# Fitting a nanobody to a HIT domain, one side chain at a time

This site on a eukaryotic HIT domain-containing protein poses a mixed chemical problem. Oily side chains and histidines lie among charged groups, so a binder has to cover the greasy parts without stranding a charge away from water.

Target sequence: MENLSLCRRFDKILSKEINATIVYEDDKALAFRDIEPQAPVHVILIPKQRDGLTRLANAEKRHRDILGHLLYVAKKIGEQEKLQEGYRVVINDGPKGCQSTYHLHLHIMGGRQMKWPPG

Starting nanobody: QVQLQESGGGLVQPGGSLRLSCAASGSISDFLFVGWYRQAPGKQREPVAISLVGGSTLYAEPVKGRFTISRDNAQNKVYLQMNSLKPEDTAVYYCWLLEDLGSPESWGQGTQVTVSS

The two are predicted to dock like this:
Amino acid sequence: MENLSLCRRFDKILSKEINATIVYEDDKALAFRDIEPQAPVHVILIPKQRDGLTRLANAEKRHRDILGHLLYVAKKIGEQEKLQEGYRVVINDGPKGCQSTYHLHLHIMGGRQMKWPPG
Amino acid sequence: QVQLQESGGGLVQPGGSLRLSCAASGSISDFLFVGWYRQAPGKQREPVAISLVGGSTLYAEPVKGRFTISRDNAQNKVYLQMNSLKPEDTAVYYCWLLEDLGSPESWGQGTQVTVSS
Repeated sequence: MENLSLCRRFDKILSKEINATIVYEDDKALAFRDIEPQAPVHVILIPKQRDGLTRLANAEKRHRDILGHLLYVAKKIGEQEKLQEGYRVVINDGPKGCQSTYHLHLHIMGGRQMKWPPG
Repeated sequence: QVQLQESGGGLVQPGGSLRLSCAASGSISDFLFVGWYRQAPGKQREPVAISLVGGSTLYAEPVKGRFTISRDNAQNKVYLQMNSLKPEDTAVYYCWLLEDLGSPESWGQGTQVTVSS
């Protein structure tokens, strides 16, 4: 599984920065803390394979399993981070959604009262 | 398949500044990570600055506060602004991209930076 080998390569090369920030990993997904957090808990969750998922708007029927998995992992991260009183999951899509990197990623943010409206 | 070409290296005195540029042959907005590595004589190649998905940046401890990575997704360029340069910053600097965790890394050919009085 080259994804796990690549992550361990990151551990060796970037270990002080990247290794300290990884909070979840499985065969399909990786999550790490944002180093410029916008909430007391701010985790970035990505699929390990981009598979054409540059943005949510490009998802196809075949991506349902990975998208469902990512949302399930977001729930597990909420539990691990002790966010029992709630959190927000955000996907920025496109320029008006403030997406800057076109590799699908979810923000999990919590540890404070989230604001309403969201944007 | 994305090709990378660095420029902007050279000889500079201590305390000086340089701006490195990396031109990519394709879109860089799709890449999970983009960044810069360096290799000093007799040392292993090491990360300097990495732009993460989500917009966060990572810097190696010796360069924090002095170096700034940025990207221009419209022009497919990555920059490294290097201020307050020191002799220990002397190295070949490489542009680096990673599409996803299952893909091979992409490297430029490198550009020499020499900080010397």

Structures and binding changes here are all computed predictions, not measurements. Numbering runs sequentially along each chain, rather than by an antibody scheme. Replacements are always in the binder, and each round is compared with the baseline, the best design so far.

## Gly54Trp

Q: Is the Gly54Trp variant predicted to be the better binder?

A: Yes, predicted far better, and it becomes the baseline. Glycine in CDR2 hardly reaches the target. Tryptophan lies against the target's Phe32, Ile44, Thr101 and His105 and makes a backbone hydrogen bond with Ile35. The ring probably fills vacant space, though the pose also shifts, rearranging CDR1 contacts.

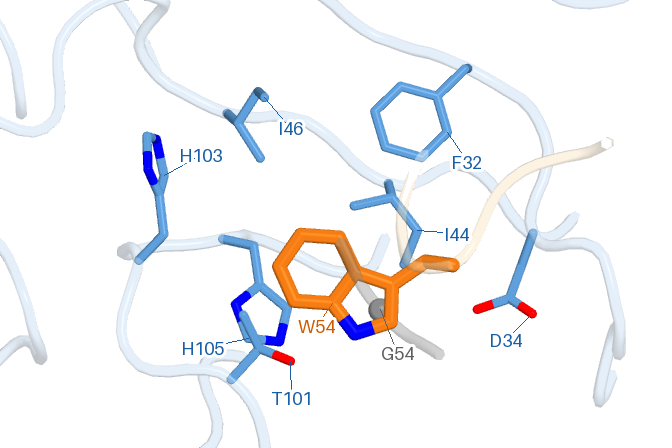
Gly54Trp near the target's Phe32, Ile44 and His105, with the old residue gray, the new one orange and target residues blue. Each close-up shows one of several predicted models, with close polar atoms joined by dashes; only those that persist from model to model count as bonds in the text.

## Leu58Arg

Q: What verdict would you give Leu58Arg?

A: Very unfavourable; predicted binding drops sharply. This CDR2 leucine rests on the target's Leu14 and Glu17. Arginine might seem a partner for that glutamate, but no reliable pose emerges to show what it does.

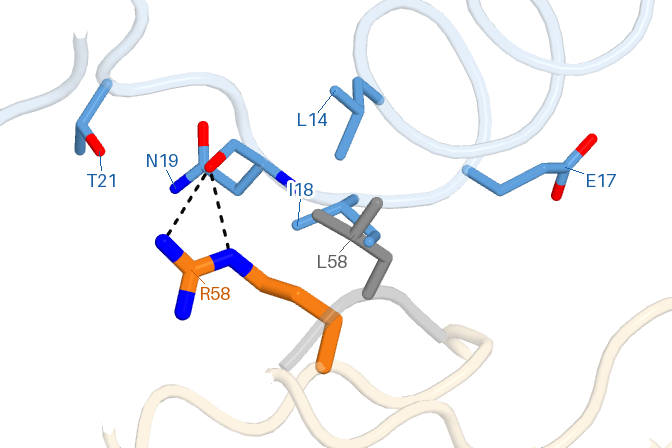
Leu58Arg beside the target's Leu14, Glu17 and Ile18.

## Leu98Phe

Q: What's the modelled effect of Leu98Phe?

A: Negative, strongly so. The CDR3 leucine only grazes the target's Arg9. With phenylalanine the pose is uncertain, so contacts cannot explain the loss.

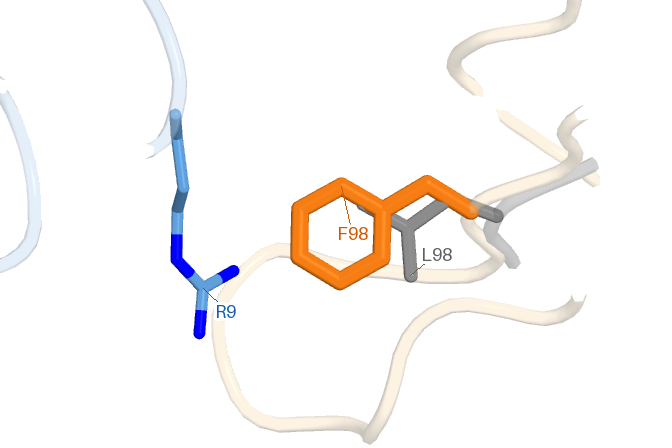
Leu98Phe beside the target's Arg9.

## Leu58Phe

Q: What would you expect from Leu58Phe?

A: Expect stronger binding, probably, and we keep it. Leucine touches the target's Leu14 and Glu17, whereas phenylalanine spans Glu17, Ile18 and Thr21. A broad, uncharged ring seems to suit this helix face.

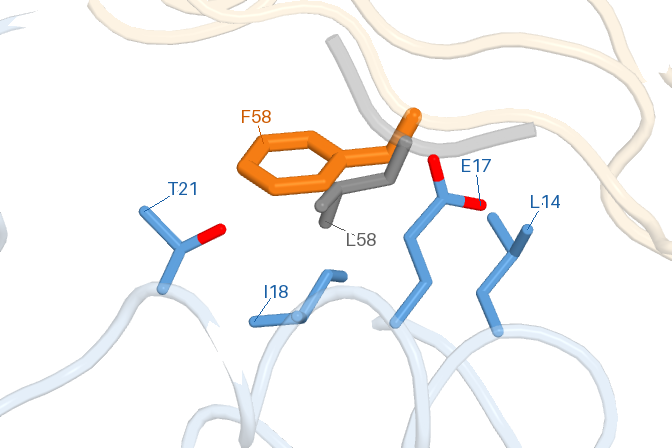
Leu58Phe with the target's Leu14, Glu17, Ile18 and Thr21.

## Phe33Tyr

Q: Is Phe33Tyr predicted to improve binding?

A: No, predicted far worse, with no dependable pose. This CDR1 phenylalanine nestles against the target's Leu6 and Phe10. An added hydroxyl may be unwelcome in such oily surroundings.

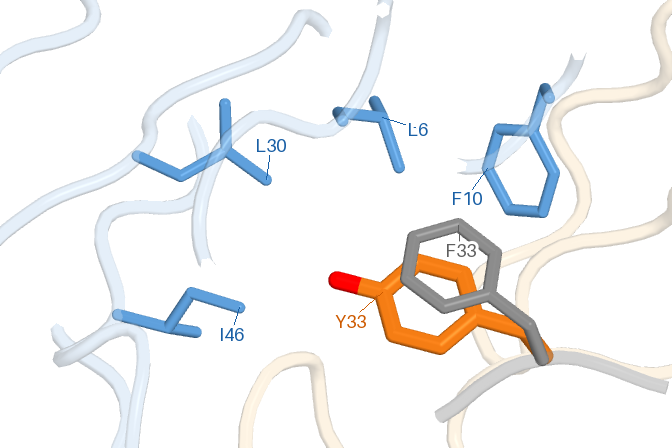
Phe33Tyr near the target's Leu6 and Phe10.

## Tyr59Glu

Q: What's your verdict on Tyr59Glu?

A: Unfavourable; computed binding goes down. The backbone of this CDR2 tyrosine hydrogen-bonds to the target's Glu17. Glutamate instead puts a negative charge near that acid, and repulsion is the likely cost.

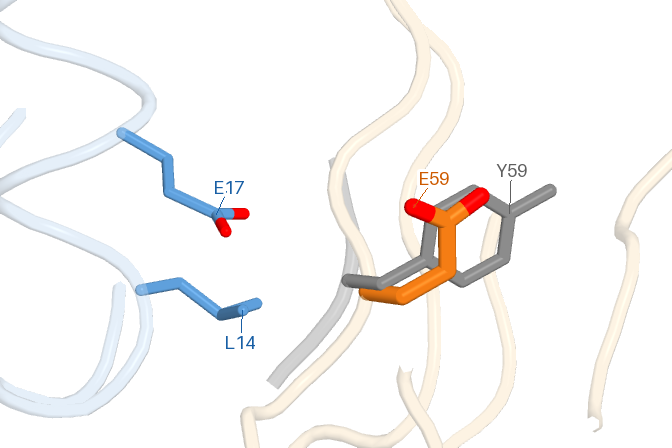
Tyr59Glu near the target's Leu14 and Glu17.

## Ser56Trp

Q: What's the predicted effect of Ser56Trp?

A: Positive, so it joins the baseline. Serine in CDR2 merely brushes the target's Thr21, Arg33 and Ile35. Tryptophan presses against all three and hydrogen-bonds to the Arg33 backbone, plausibly using both its broad face and its ring NH.

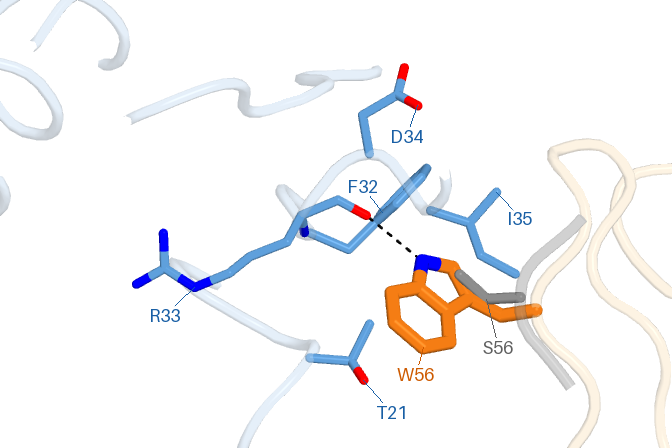
Ser56Trp with the target's Thr21, Arg33 and Ile35.

## Val34Ala

Q: What would you expect if Val34Ala were applied?

A: Expect roughly unchanged binding, and the baseline stays. Neither side chain at this CDR1 position keeps steady contact with the target.

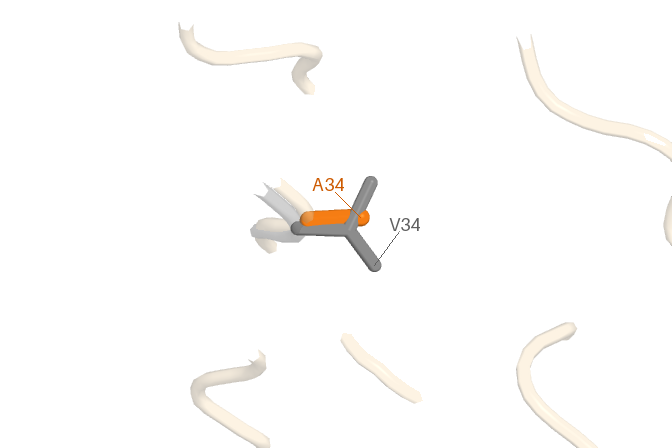
Val34Ala, with no target residue close enough to draw.

## Phe58Ile + Leu101Trp

Q: Is Phe58Ile + Leu101Trp predicted to be the better binder?

A: No, predicted worse. Isoleucine keeps the target's Ile18 and adds Leu14 and Glu17. In CDR3, tryptophan retains leucine's contacts with the target's Leu6 and Lys48 while reaching Leu4 and Leu30. The added contacts don't explain the decline, and neither replacement can be singled out.

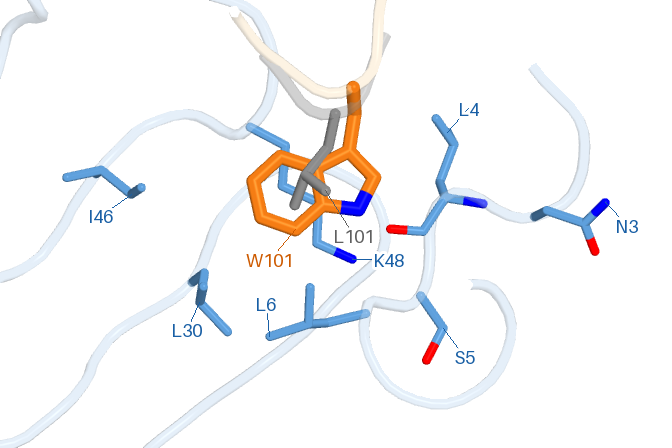
Leu101Trp among the target's Leu4, Leu6, Leu30 and Lys48.

## Gly102Asp

Q: What verdict does Gly102Asp earn?

A: Unfavourable; modelled binding falls. Glycine in CDR3 skims the target's Leu4, Lys48 and Gln49. Aspartate leans on Gln49 but forms no salt bridge. Perhaps the loop needs glycine's flexibility.

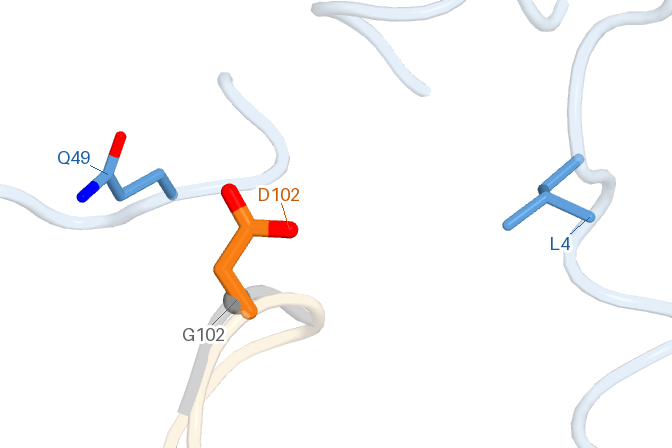
Gly102Asp near the target's Leu4 and Gln49.

## Leu52Lys

Q: What's the computed effect of Leu52Lys?

A: Strongly negative. Both side chains at this CDR2 position touch the target's Phe32, but lysine brings a charge to a nonpolar spot, which is probably costly. The binder's Trp56 also loses its hydrogen bond.

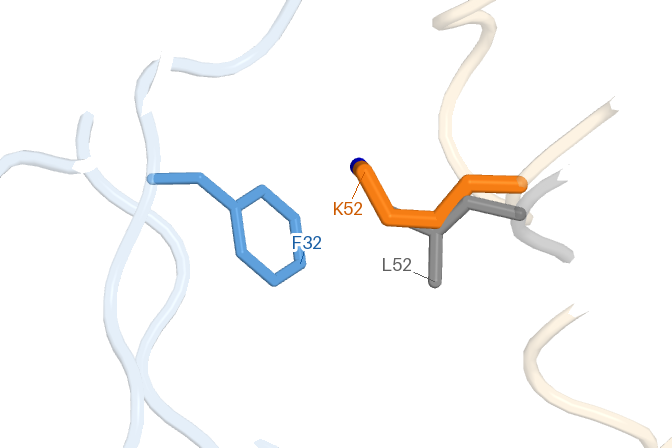
Leu52Lys against the target's Phe32.

## Tyr59Leu

Q: What would you expect from Tyr59Leu?

A: Expect about the same binding, so tyrosine stays. In this baseline it has no steady contact, and leucine only grazes the target's Leu14 and Glu17. This fits the idea that glutamate's problem is its charge rather than the missing ring.

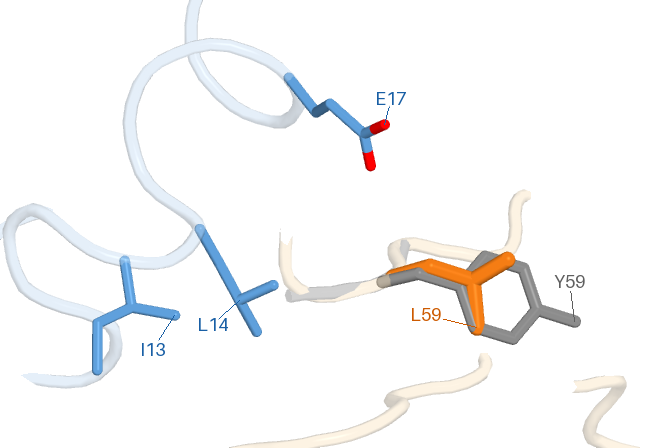
Tyr59Leu near the target's Ile13, Leu14 and Glu17.

## Trp56Leu

Q: Is Trp56Leu predicted to bind better?

A: No, predicted worse. Leucine still meets the target's Thr21 and Ile35 and adds Phe32, but gives up both the packing and the hydrogen bond at Arg33. Greasiness alone apparently cannot match tryptophan here.

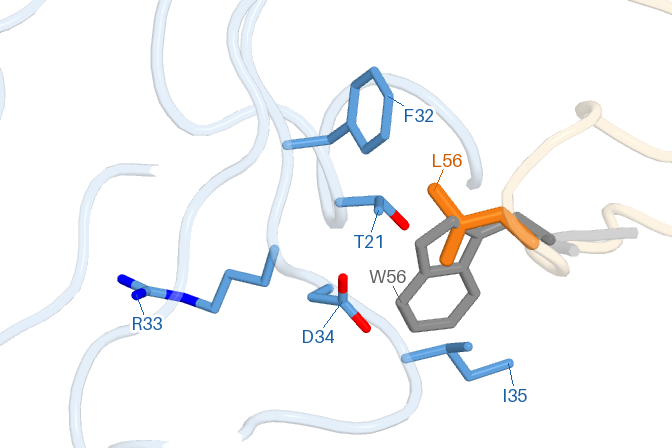
Trp56Leu with the target's Thr21, Phe32, Arg33 and Ile35.

## Glu99Gln + Glu105Asp

Q: What verdict would you give Glu99Gln + Glu105Asp?

A: Favourable; predicted binding goes up, and both CDR3 replacements carry forward. Glutamine trades a salt bridge with the target's Arg50 for a hydrogen bond and packing. The shorter aspartate preserves the salt bridge to the target's Arg9. Either or both could supply the gain.

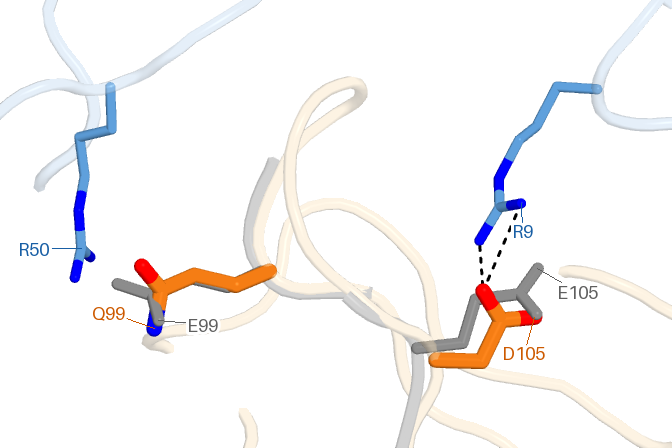
Glu99Gln + Glu105Asp with the target's Arg9 and Arg50.

## Tyr59Lys + Leu98Asp

Q: What's the predicted effect of Tyr59Lys + Leu98Asp?

A: Negative, by a wide margin. Lysine swaps tyrosine's glancing contact with the target's Leu14 and Glu17 for an equally faint one with Ile13. Aspartate replaces leucine's packing on the target's Arg9 with a salt bridge. That bridge evidently cannot rescue the pair, though the cause of the loss remains unresolved.

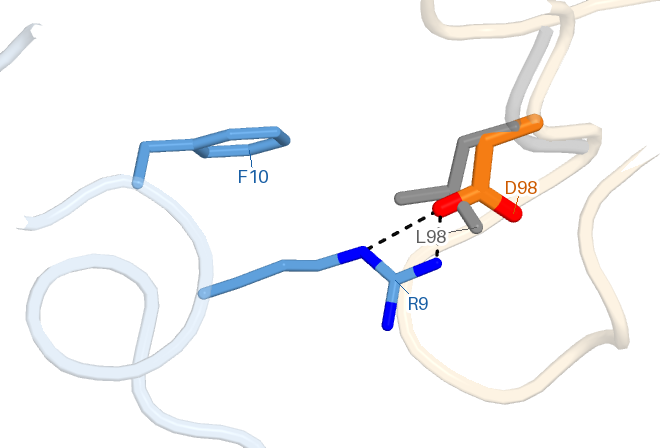
Leu98Asp near the target's Arg9 and Phe10.

## Trp56Ser + Gln99Glu

Q: What would you expect from Trp56Ser + Gln99Glu?

A: Expect much weaker binding, most likely. Serine gives up tryptophan's hold on the target's Thr21, Arg33 and Ile35, while glutamate restores the salt bridge to Arg50. The earlier Ser56Trp round suggests that losing the ring matters; glutamate's share is unknown.

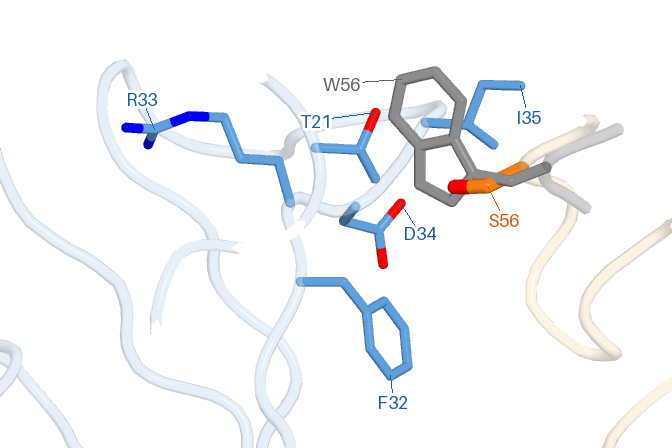
Trp56Ser with the target's Thr21, Arg33 and Ile35.

## Asp100Ser

Q: Is Asp100Ser predicted to be the better binder?

A: No, predicted far worse. This CDR3 aspartate sits against the target's Gln49 and hydrogen-bonds to the Arg50 backbone. Serine loses both contacts, only skimming Glu25 and Lys48, and the pose shifts. Aspartate may be anchoring the loop.

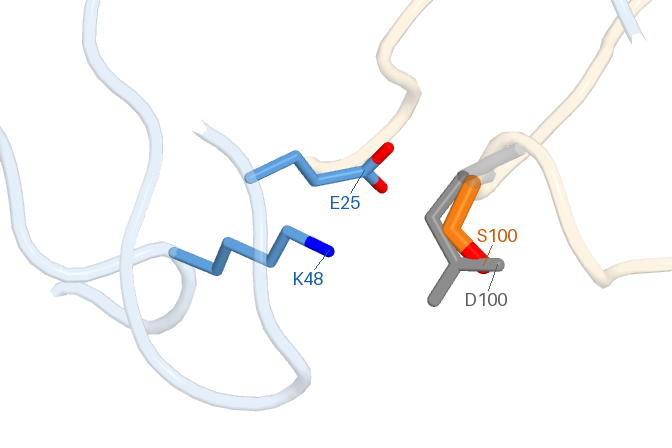
Asp100Ser near the target's Glu25 and Lys48, with the old binder laid onto the new pose.

## The resulting design

The best design carries Gly54Trp + Ser56Trp + Leu58Phe + Glu99Gln + Glu105Asp. It is predicted to bind far better than the start, with a confidently modelled interface.

Its sequence: QVQLQESGGGLVQPGGSLRLSCAASGSISDFLFVGWYRQAPGKQREPVAISLVWGWTFYAEPVKGRFTISRDNAQNKVYLQMNSLKPEDTAVYYCWLLQDLGSPDSWGQGTQVTVSS

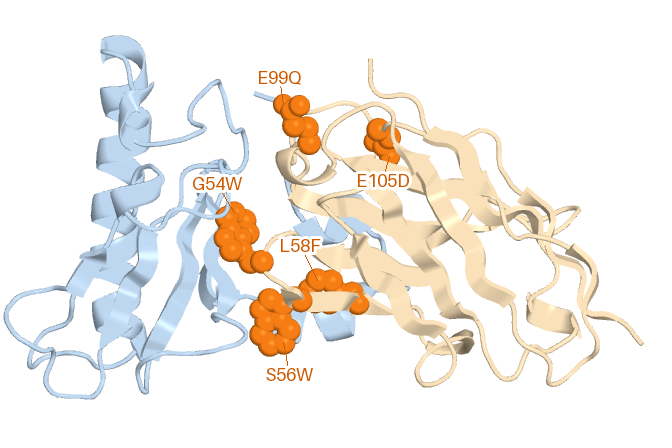
The whole complex, with the target pale blue, the binder pale orange and side chains that differ from the start as orange spheres.

## What this target wants

The predictions favor large aromatics in the binder's CDR2. Trp54 covers the target's Phe32, Ile44, Ile46, His103 and His105, Trp56 packs and hydrogen-bonds at the target's Arg33, and Phe58 lies along the target's Glu17 and Ile18. They also favor keeping the binder's Phe33 and Leu52 nonpolar, against the target's Phe10 and Phe32 respectively.

In CDR3, the favored arrangement keeps Leu98, Asp100 and Gly102, with Gln99 and Asp105, supported only as a pair, facing the target's Arg50 and Arg9.

In the binder, the predictions argue against positive charge at 52 or 58, an acid at 59, a hydroxyl on the ring at 33, phenylalanine at 98, and shrinking Trp56 or Asp100. Extra contacts or salt bridges alone do not guarantee better predicted binding.